Changing a minibinder against a DinB family protein

The target was a DinB family protein from Bacteroidota.

Target sequence: MISMEVNDVIMIITKTPAVVRELLSGLNEEWLNATEGPDTWSPHDIVAHYIFGEQTDWIPRMQIILSEKEEKTFTPFDRNGHFAVGKGRSIESLLNQFEQLRKENIQILLASDISSEDLEKTGIHPAFGPVTLRQLLAAWAVHDMTHIHQLSRVIAKQYLDEVGPWKEYIGVLKNGNQ

Starting minibinder: VPDYDRIASAKILIEVLKELFGDNMPDAGQNNLPPEELERVVAKAKERGLTREQVEELLNIMYI

A model of the two together, with the target as the first chain:
Amino acid sequence: MISMEVNDVIMIITKTPAVVRELLSGLNEEWLNATEGPDTWSPHDIVAHYIFGEQTDWIPRMQIILSEKEEKTFTPFDRNGHFAVGKGRSIESLLNQFEQLRKENIQILLASDISSEDLEKTGIHPAFGPVTLRQLLAAWAVHDMTHIHQLSRVIAKQYLDEVGPWKEYIGVLKNGNQ
Amino acid sequence: VPDYDRIASAKILIEVLKELFGDNMPDAGQNNLPPEELERVVAKAKERGLTREQVEELLNIMYI
């Protein structure tokens, strides 16, 4: 286990838009709209979801934690907020917006000049209760990783019936079901 | 959803998820639970005093 450092979080989250772009650029609409099944997200949905998070979650929640206001409760996340972001847009438009928003949000994060004392300041998650800025920033980096994993999973599963005998041995093709 | 203690209810829901799935938890943080798995969660959560609507709301807001 590695102790959380703000500069390490920045290093990780700075790379996410490029990783996502390299994974998705050049794929046609059949791939970009593919899913893991009913009521699941496509690569297009996942990029729209990244954008919605840039607009409504990480930086707004950090600013609540760091503010002098008495009200520290986060606005509940709208899990469906990505639909409006993604509707009618090309993947290239979405990738460009994600890159620009992440760049802007990293500048805000850097400008906040977060101290060791700041990392222990708290906000209130509407379901989890008190959370620290340390926990929020770590969750941001892990959330980036979980959606990269989700993207790779969606792409891999399109060949579930094409891989022949490897179906039983490649871990990403196996559900987390027991 | 009528007003309720979301934090206390989320703790109950987390216990239900751990009891049903342990180390093999479905990817609830990234996708909706499959309907069969959602029904298992709702049934167990109702034994603990949660409603279906509370479970669905909490799963959505616990995502981030």
């Amino acid at each position: 286990m590695i102790s959380m450092e703000v500069n390490d979080v920045i290093m990780i989250i700075t790379k996410t838009p490029a990783v996502v772009r390299e994974l998705l650029s050049g794929l046609n609409e059949e791939w970009l709209n593919a899913t893991e099944g009913p009521d699941t997200w496509s690569p297009h949905d996942i990029v729209a979801h990244y954008i919605f998070g840039e607009q409504t979650d990480w930086i707004p929640r950090m600013q609540i934690i760091l503010s002098e206001k008495e009200e520290k409760t986060f606005t509940p996340f709208d899990r469906n907020g990505h639909f409006a972001v993604g509707k009618g847009r090309s993947i290239e438009s979405l990738l460009n917006q994600f890159e620009q928003l992440r760049k802007e949000n990293i500048q805000i994060l850097l400008a906040s000049d977060i101290s060791s004392e700041d990392l222990e300041k708290t906000g209130i998650h509407p379901a989890f209760g008190p959370v620290t800025l340390r926990q929020l920033l770590a969750a941001w980096a892990v959330h980036d990783m979980t959606h990269i994993h989700q993207l790779s999973r969606v792409i891999a599963k399109q060949y579930l019936d094409e891989v022949g005998p490897w179906k039983e041995y490649i871990g990403v093709l196996k559900n987390g079901n027991q | 959803v009528p007003d309720y203690d979301r934090i206390a209810s989320a703790k109950i829901l987390i216990e239900v998820l751990k009891e049903l799935f342990g180390d093999n938890m479905p990817d609830a943080g990234q996708n909706n639970l499959p309907p069969e798995e959602l029904e298992r969660v709702v049934a167990k959560a109702k034994e603990r005093g949660l409603t279906r609507e509370q479970v669905e709301e909490l799963l959505n807001i616990m995502y981030i």

All structures and outcomes here are model-based predictions, and none has been tested experimentally.

We begin with the binder changes Asn24Ser, Asp27Glu, Asn31Ile and Asn32Ser, for which the predicted result was a loss of binding relative to the parent, the best design so far. In the parent, this loop had hydrogen-bonded to the target's Glu36, Arg79, Gln150 and Gln178, and Asp27 had formed a salt bridge with the target's Arg153. The variant could not be placed reliably, so disruption of that polar network is only an inference.

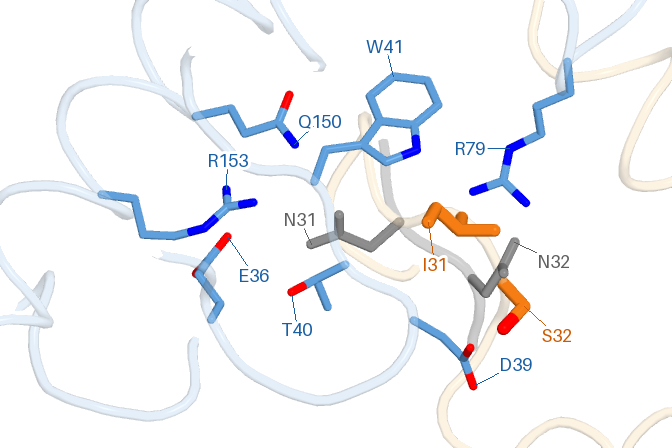
Asn31Ile and Asn32Ser near the target's Glu36, Arg79 and Gln150, with old side chains gray, new ones orange and target residues blue. Dashes in these pictures mark polar contacts in a single prediction; a bond that most other predictions lack is treated as absent in the text.

When Gln30Arg and Tyr63Lys were introduced, the modelled complex was much weaker, with no dependable pose. Gln30 had hydrogen-bonded to the target's Thr146, while Tyr63 had rested against the target's Trp41, His49, Phe77 and Arg79. Two added positive charges near that arginine may have been unwelcome.

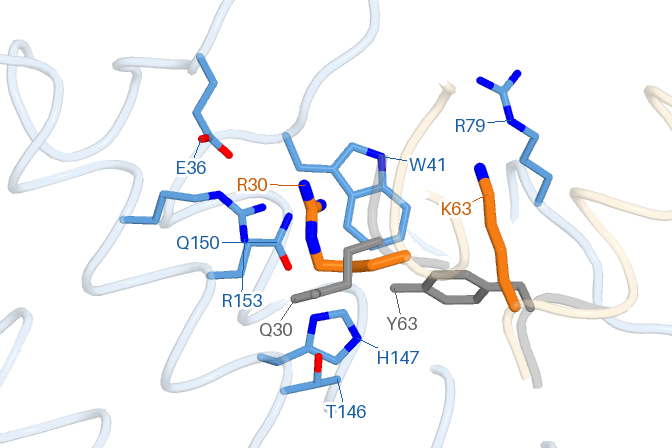
Gln30Arg and Tyr63Lys with the target's Trp41, Arg79 and Thr146.

For Gln30Tyr, Asn31Met, Asn32Glu and Tyr63Ser, the computed outcome against the parent was a loss. Tyr30 and Met31 lay against the target's Arg79, and Glu32 paired with the target's Arg153. But Ser63 only grazed the site its aromatic predecessor had occupied, and the new contacts apparently did not compensate.

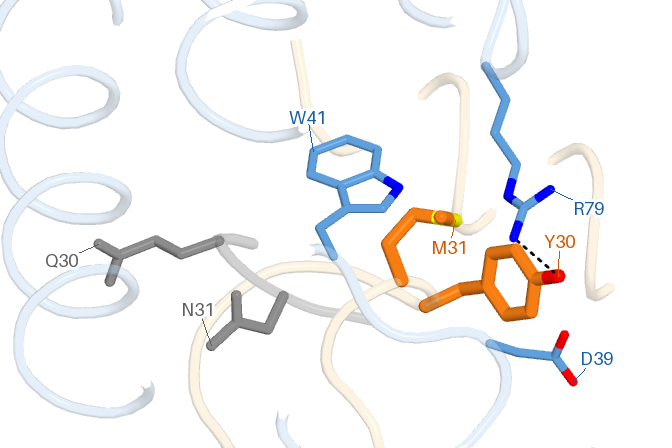
Gln30Tyr and Asn31Met near the target's Trp41 and Arg79, with the old binder laid onto the new pose.

In the next step, Met25Ile, Asn31Gly, Leu33Lys and Ile64His were predicted to strengthen binding. Ile64 had packed against the target's Trp58, Phe77 and His143. His64 still touched the latter two and added hydrogen bonds to the target's His49, Asp57 and His143. An imidazole ring can both donate and accept such bonds, which plausibly suited this partly polar pocket.

Gly31 gave up the asparagine's side-chain bonds but paired backbone to backbone with the target's Trp41. The backbone of Lys33 reached the target's Asn177, while Ile25 made no lasting contact. Meanwhile, the binder's Gln30 took up contacts with the target's Trp41 and His49 as Tyr63 withdrew from them. No single change could be credited, and all four were carried forward in the new parent.

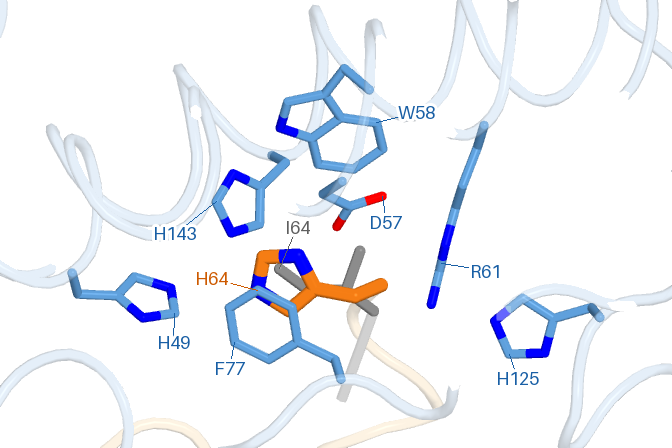
Ile64His among the target's His49, Asp57, Phe77 and His143.

Turning to Asp27Glu, Gln30Ile, Pro35Arg and Tyr63Trp, the predicted result was a large loss relative to this parent. Ile30 could not reproduce the glutamine's side-chain hydrogen bonds to the target's His49 and His147, and Trp63 made little contact. Glu27 reached the target's Thr146 and Arg35 paired with the target's Asp39, but the binder's first helix lost packing on the target's Pro76 and Ala127.

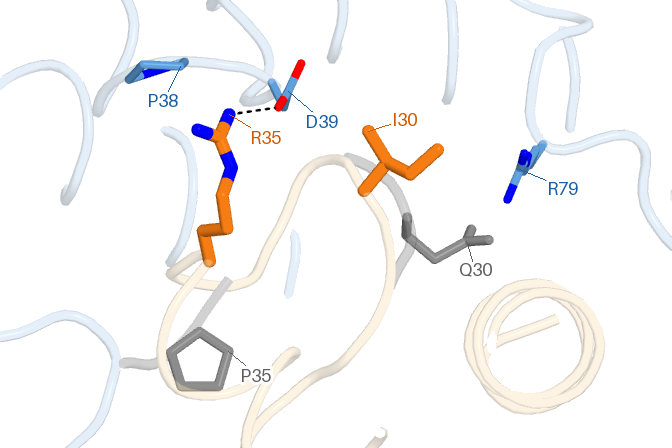
Gln30Ile and Pro35Arg near the target's Asp39 and Arg79, with the old binder laid onto the new pose.

With Arg6Phe, Ile7Tyr, Asp27Thr and Gly31Ile introduced, the modelled complex was far weaker. Phe6 kept the arginine's packing, but Tyr7 merely brushed the target loop around Ala127. Thr27 and Ile31 made no stable contacts, and the binder's Gln30 came away from the target's Trp41, His49 and Gln150. A branched side chain at 31 may have blocked the close backbone approach that glycine allowed.

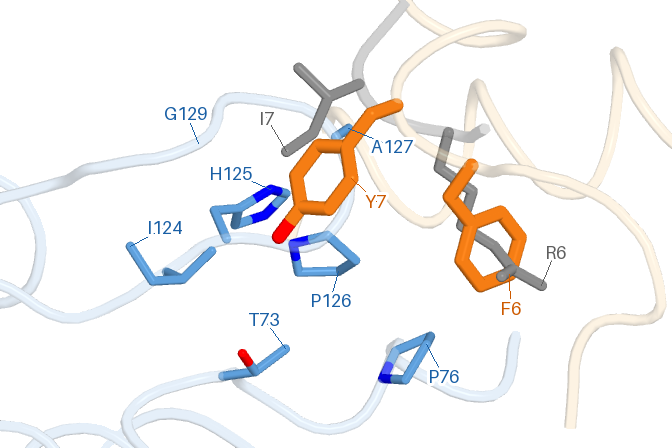
Ile7Tyr and Arg6Phe beside the target's Pro76, Pro126 and Ala127.

The computed outcome for Arg6Lys, Ala10Glu, Asp27Gln and His64Lys was a large loss against the parent. No trustworthy pose emerged to explain it. Lysine was perhaps a poor substitute for a ring that bonded to three target residues, and glutamate may have crowded the spot where the binder's Ala10 had met the target's Ala127.

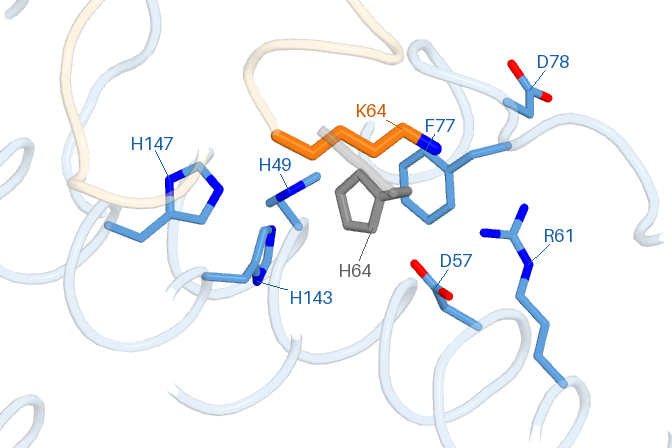
His64Lys near the target's His49, Asp57 and His143, with the variant laid onto the earlier design's pose.

At the following step, Lys33Trp and His64Thr were predicted to weaken binding. Thr64 kept the hydrogen bond to the target's Asp57 but lost those to its His49 and His143, probably being too short to span the pocket. Trp33 lost the backbone link to the target's Asn177. The binder also shifted, restoring the salt bridge from Asp27 to the target's Arg153 but pulling its own Arg6 off the target's Pro76 and Pro126.

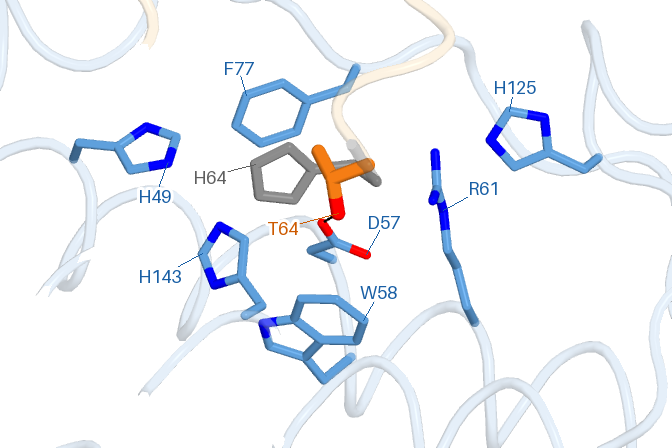
His64Thr among the target's His49, Asp57, Trp58 and His143.

For the variant carrying Ile7Met, Asp27Trp, Gln30Met and Met62Leu, the predicted binding fell far below the parent's. Met7 gained a backbone hydrogen bond to the target's Pro126, and Leu62 still lay on the target's Phe128. The damage more likely came from the binder's loop. There Trp27 found no partner, Met30 packed on the target's Trp41 and Phe77 without the glutamine's hydrogen bonds, and Asn32 let go of the target's Arg153.

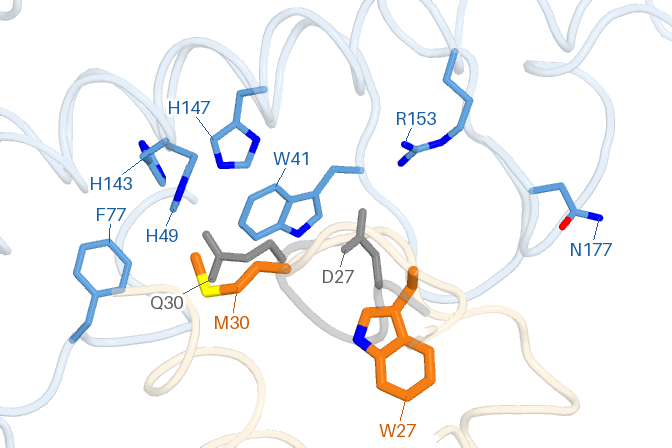
Gln30Met and Asp27Trp with the target's Trp41, His49, Phe77 and Asn177.

When Gln30Phe and Asn32Ser were introduced, the modelled complex was weaker. Phe30 packed broadly against the target's Trp41, His49, Phe77 and Arg79, yet could not hydrogen-bond to the target's His49 and His147 as glutamine had. The shorter Ser32 lost the bond to the target's Arg153. Extra packing seemed not to repay the missing polar contacts.

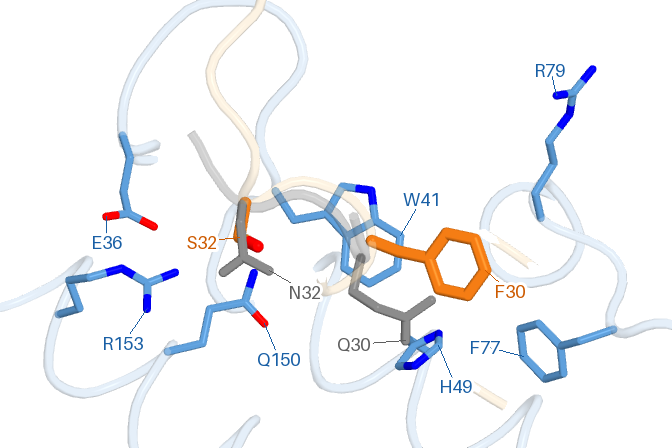
Gln30Phe and Asn32Ser with the target's Trp41, His49, Phe77 and Arg153.

For Ile14Lys and Ile61Ser, the computed comparison with the parent showed a large loss. Ile61 had nestled against the target's Pro76, Pro126 and Ala127, whereas Ser61 offered only a backbone hydrogen bond to the target's His125. Ile14 had touched the target's Phe128 lightly, and Lys14 had no settled contact. Leaving the nonpolar patch by the prolines uncovered was the likelier cost.

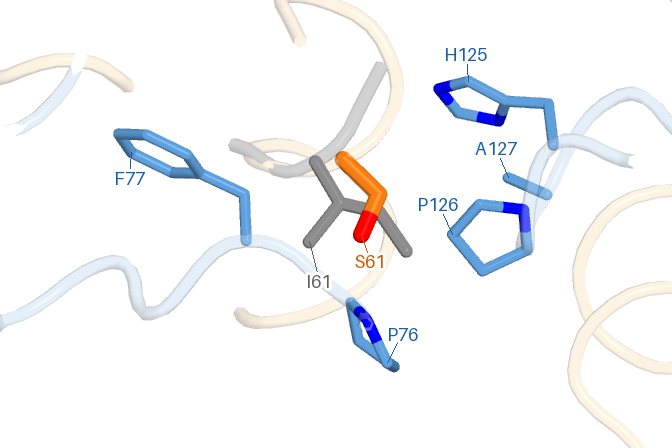
Ile61Ser beside the target's Pro76, His125, Pro126 and Ala127.

In another step, Ile7Gln and Asn60Arg were predicted to weaken binding. Gln7 kept the isoleucine's contact with the target's Gly129 but not with its Ala127, and the binder's Arg6 left the target's Pro76. Arg60 packed on the target's Arg79, as the asparagine had, but now brought two positive charges together, which probably repelled.

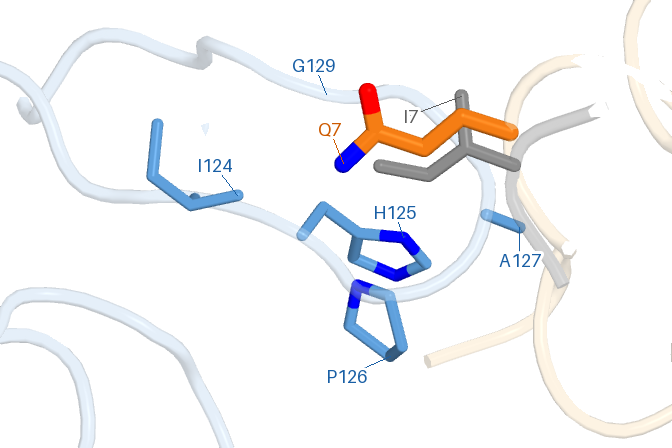
Ile7Gln beside the target's Pro126, Ala127 and Gly129.

With Arg6Lys, Ala10Tyr, Ile14Leu and Glu56Ile, the predicted result was a large loss relative to the parent, and the binder's position was uncertain. Tyrosine, like glutamate earlier, may have been too big to replace alanine against the target's Ala127. Both of those variants also carried Arg6Lys, however, so the two explanations could not be separated.

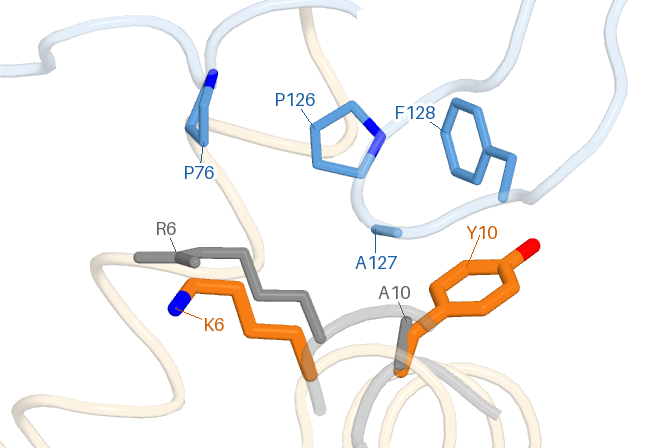
Arg6Lys and Ala10Tyr near the target's Pro76, Pro126 and Ala127.

When Ile7Glu and Glu57Asp were introduced, the modelled complex was tighter. Glu7 retained the isoleucine's packing on the target's Ala127 and Gly129, extended it to Phe128, and formed a backbone hydrogen bond with the target's Pro126. The binder's Asp57 just skirted the target's Arg79, where the glutamate had made no regular contact.

Met7 had made the same backbone bond in a variant that fared poorly, so the bond alone guaranteed nothing. Closer packing along the target loop may have helped, though neither change was tried alone. Both were carried forward in the new parent.

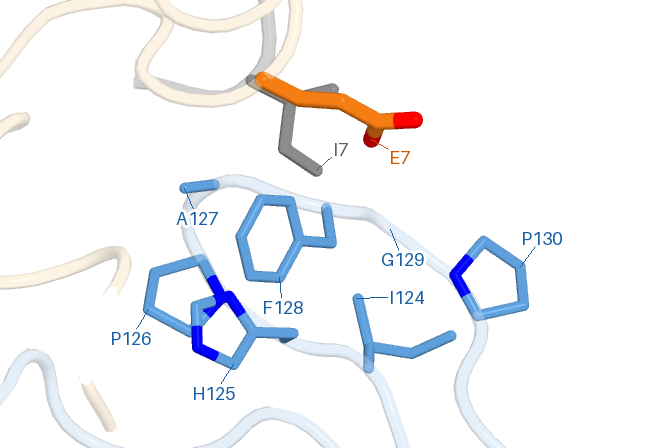
Ile7Glu along the target's Pro126, Ala127, Phe128 and Gly129.

The computed outcome for Arg6Tyr and Lys46Glu, against that parent, was a loss. Tyr6 packed on the target's Pro76 and Pro126 just as arginine had, and position 46 stayed clear of the target. The binder's Glu7 and Tyr63 lost packing on the target's Gly129 and Thr146, respectively, but the contacts at the changed positions did not explain the result.

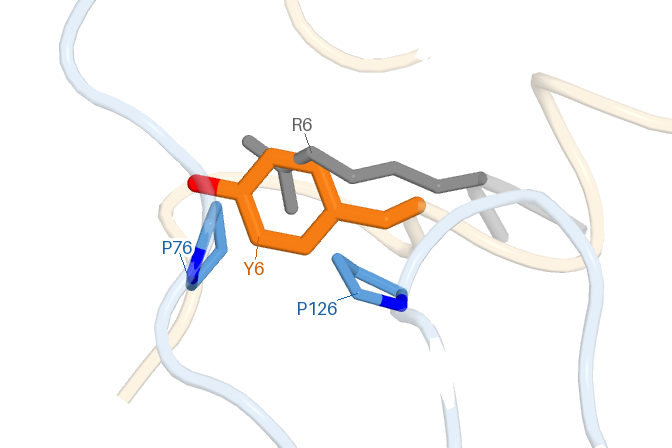
Arg6Tyr against the target's Pro76 and Pro126.

The best design overall therefore combined Ile7Glu, Met25Ile, Asn31Gly, Leu33Lys, Glu57Asp and Ile64His. It was predicted to bind far better than the starting design, with a confidently modelled interface.

Final sequence: VPDYDREASAKILIEVLKELFGDNIPDAGQGNKPPEELERVVAKAKERGLTREQVEDLLNIMYH

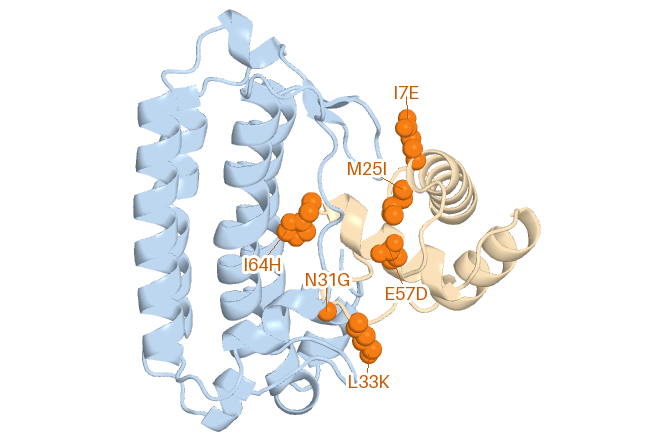
The whole final complex, with the target pale blue, the binder pale orange and the side chains that differ from the start as orange spheres.

So what did this target want? Changes always came in groups, so each preference is an inference. The predictions favored side chains that could both pack and hydrogen-bond among the target's histidines: His64 facing the target's His49, Asp57 and His143, and Gln30 facing its Trp41, His49 and His147. In the binder's loop, they favored glycine at 31, allowing backbone pairing with the target's Trp41, along with Asn32 bonding to the target's Arg153 and Asp27 and Lys33 lying against its Asn177.

Along the target's Pro126 to Gly129, they favored close packing by the binder's Arg6, Glu7, a small Ala10, and nonpolar Ile61 and Met62. Beside the target's Arg79, they favored neutral or acidic partners, such as the binder's Asn60 and the salt-bridging Glu56. The predictions argued against positive charge near that arginine, bulk at binder positions 10 and 31, a small polar residue at 61, and trading the hydrogen bonds at 30 for hydrophobic contact.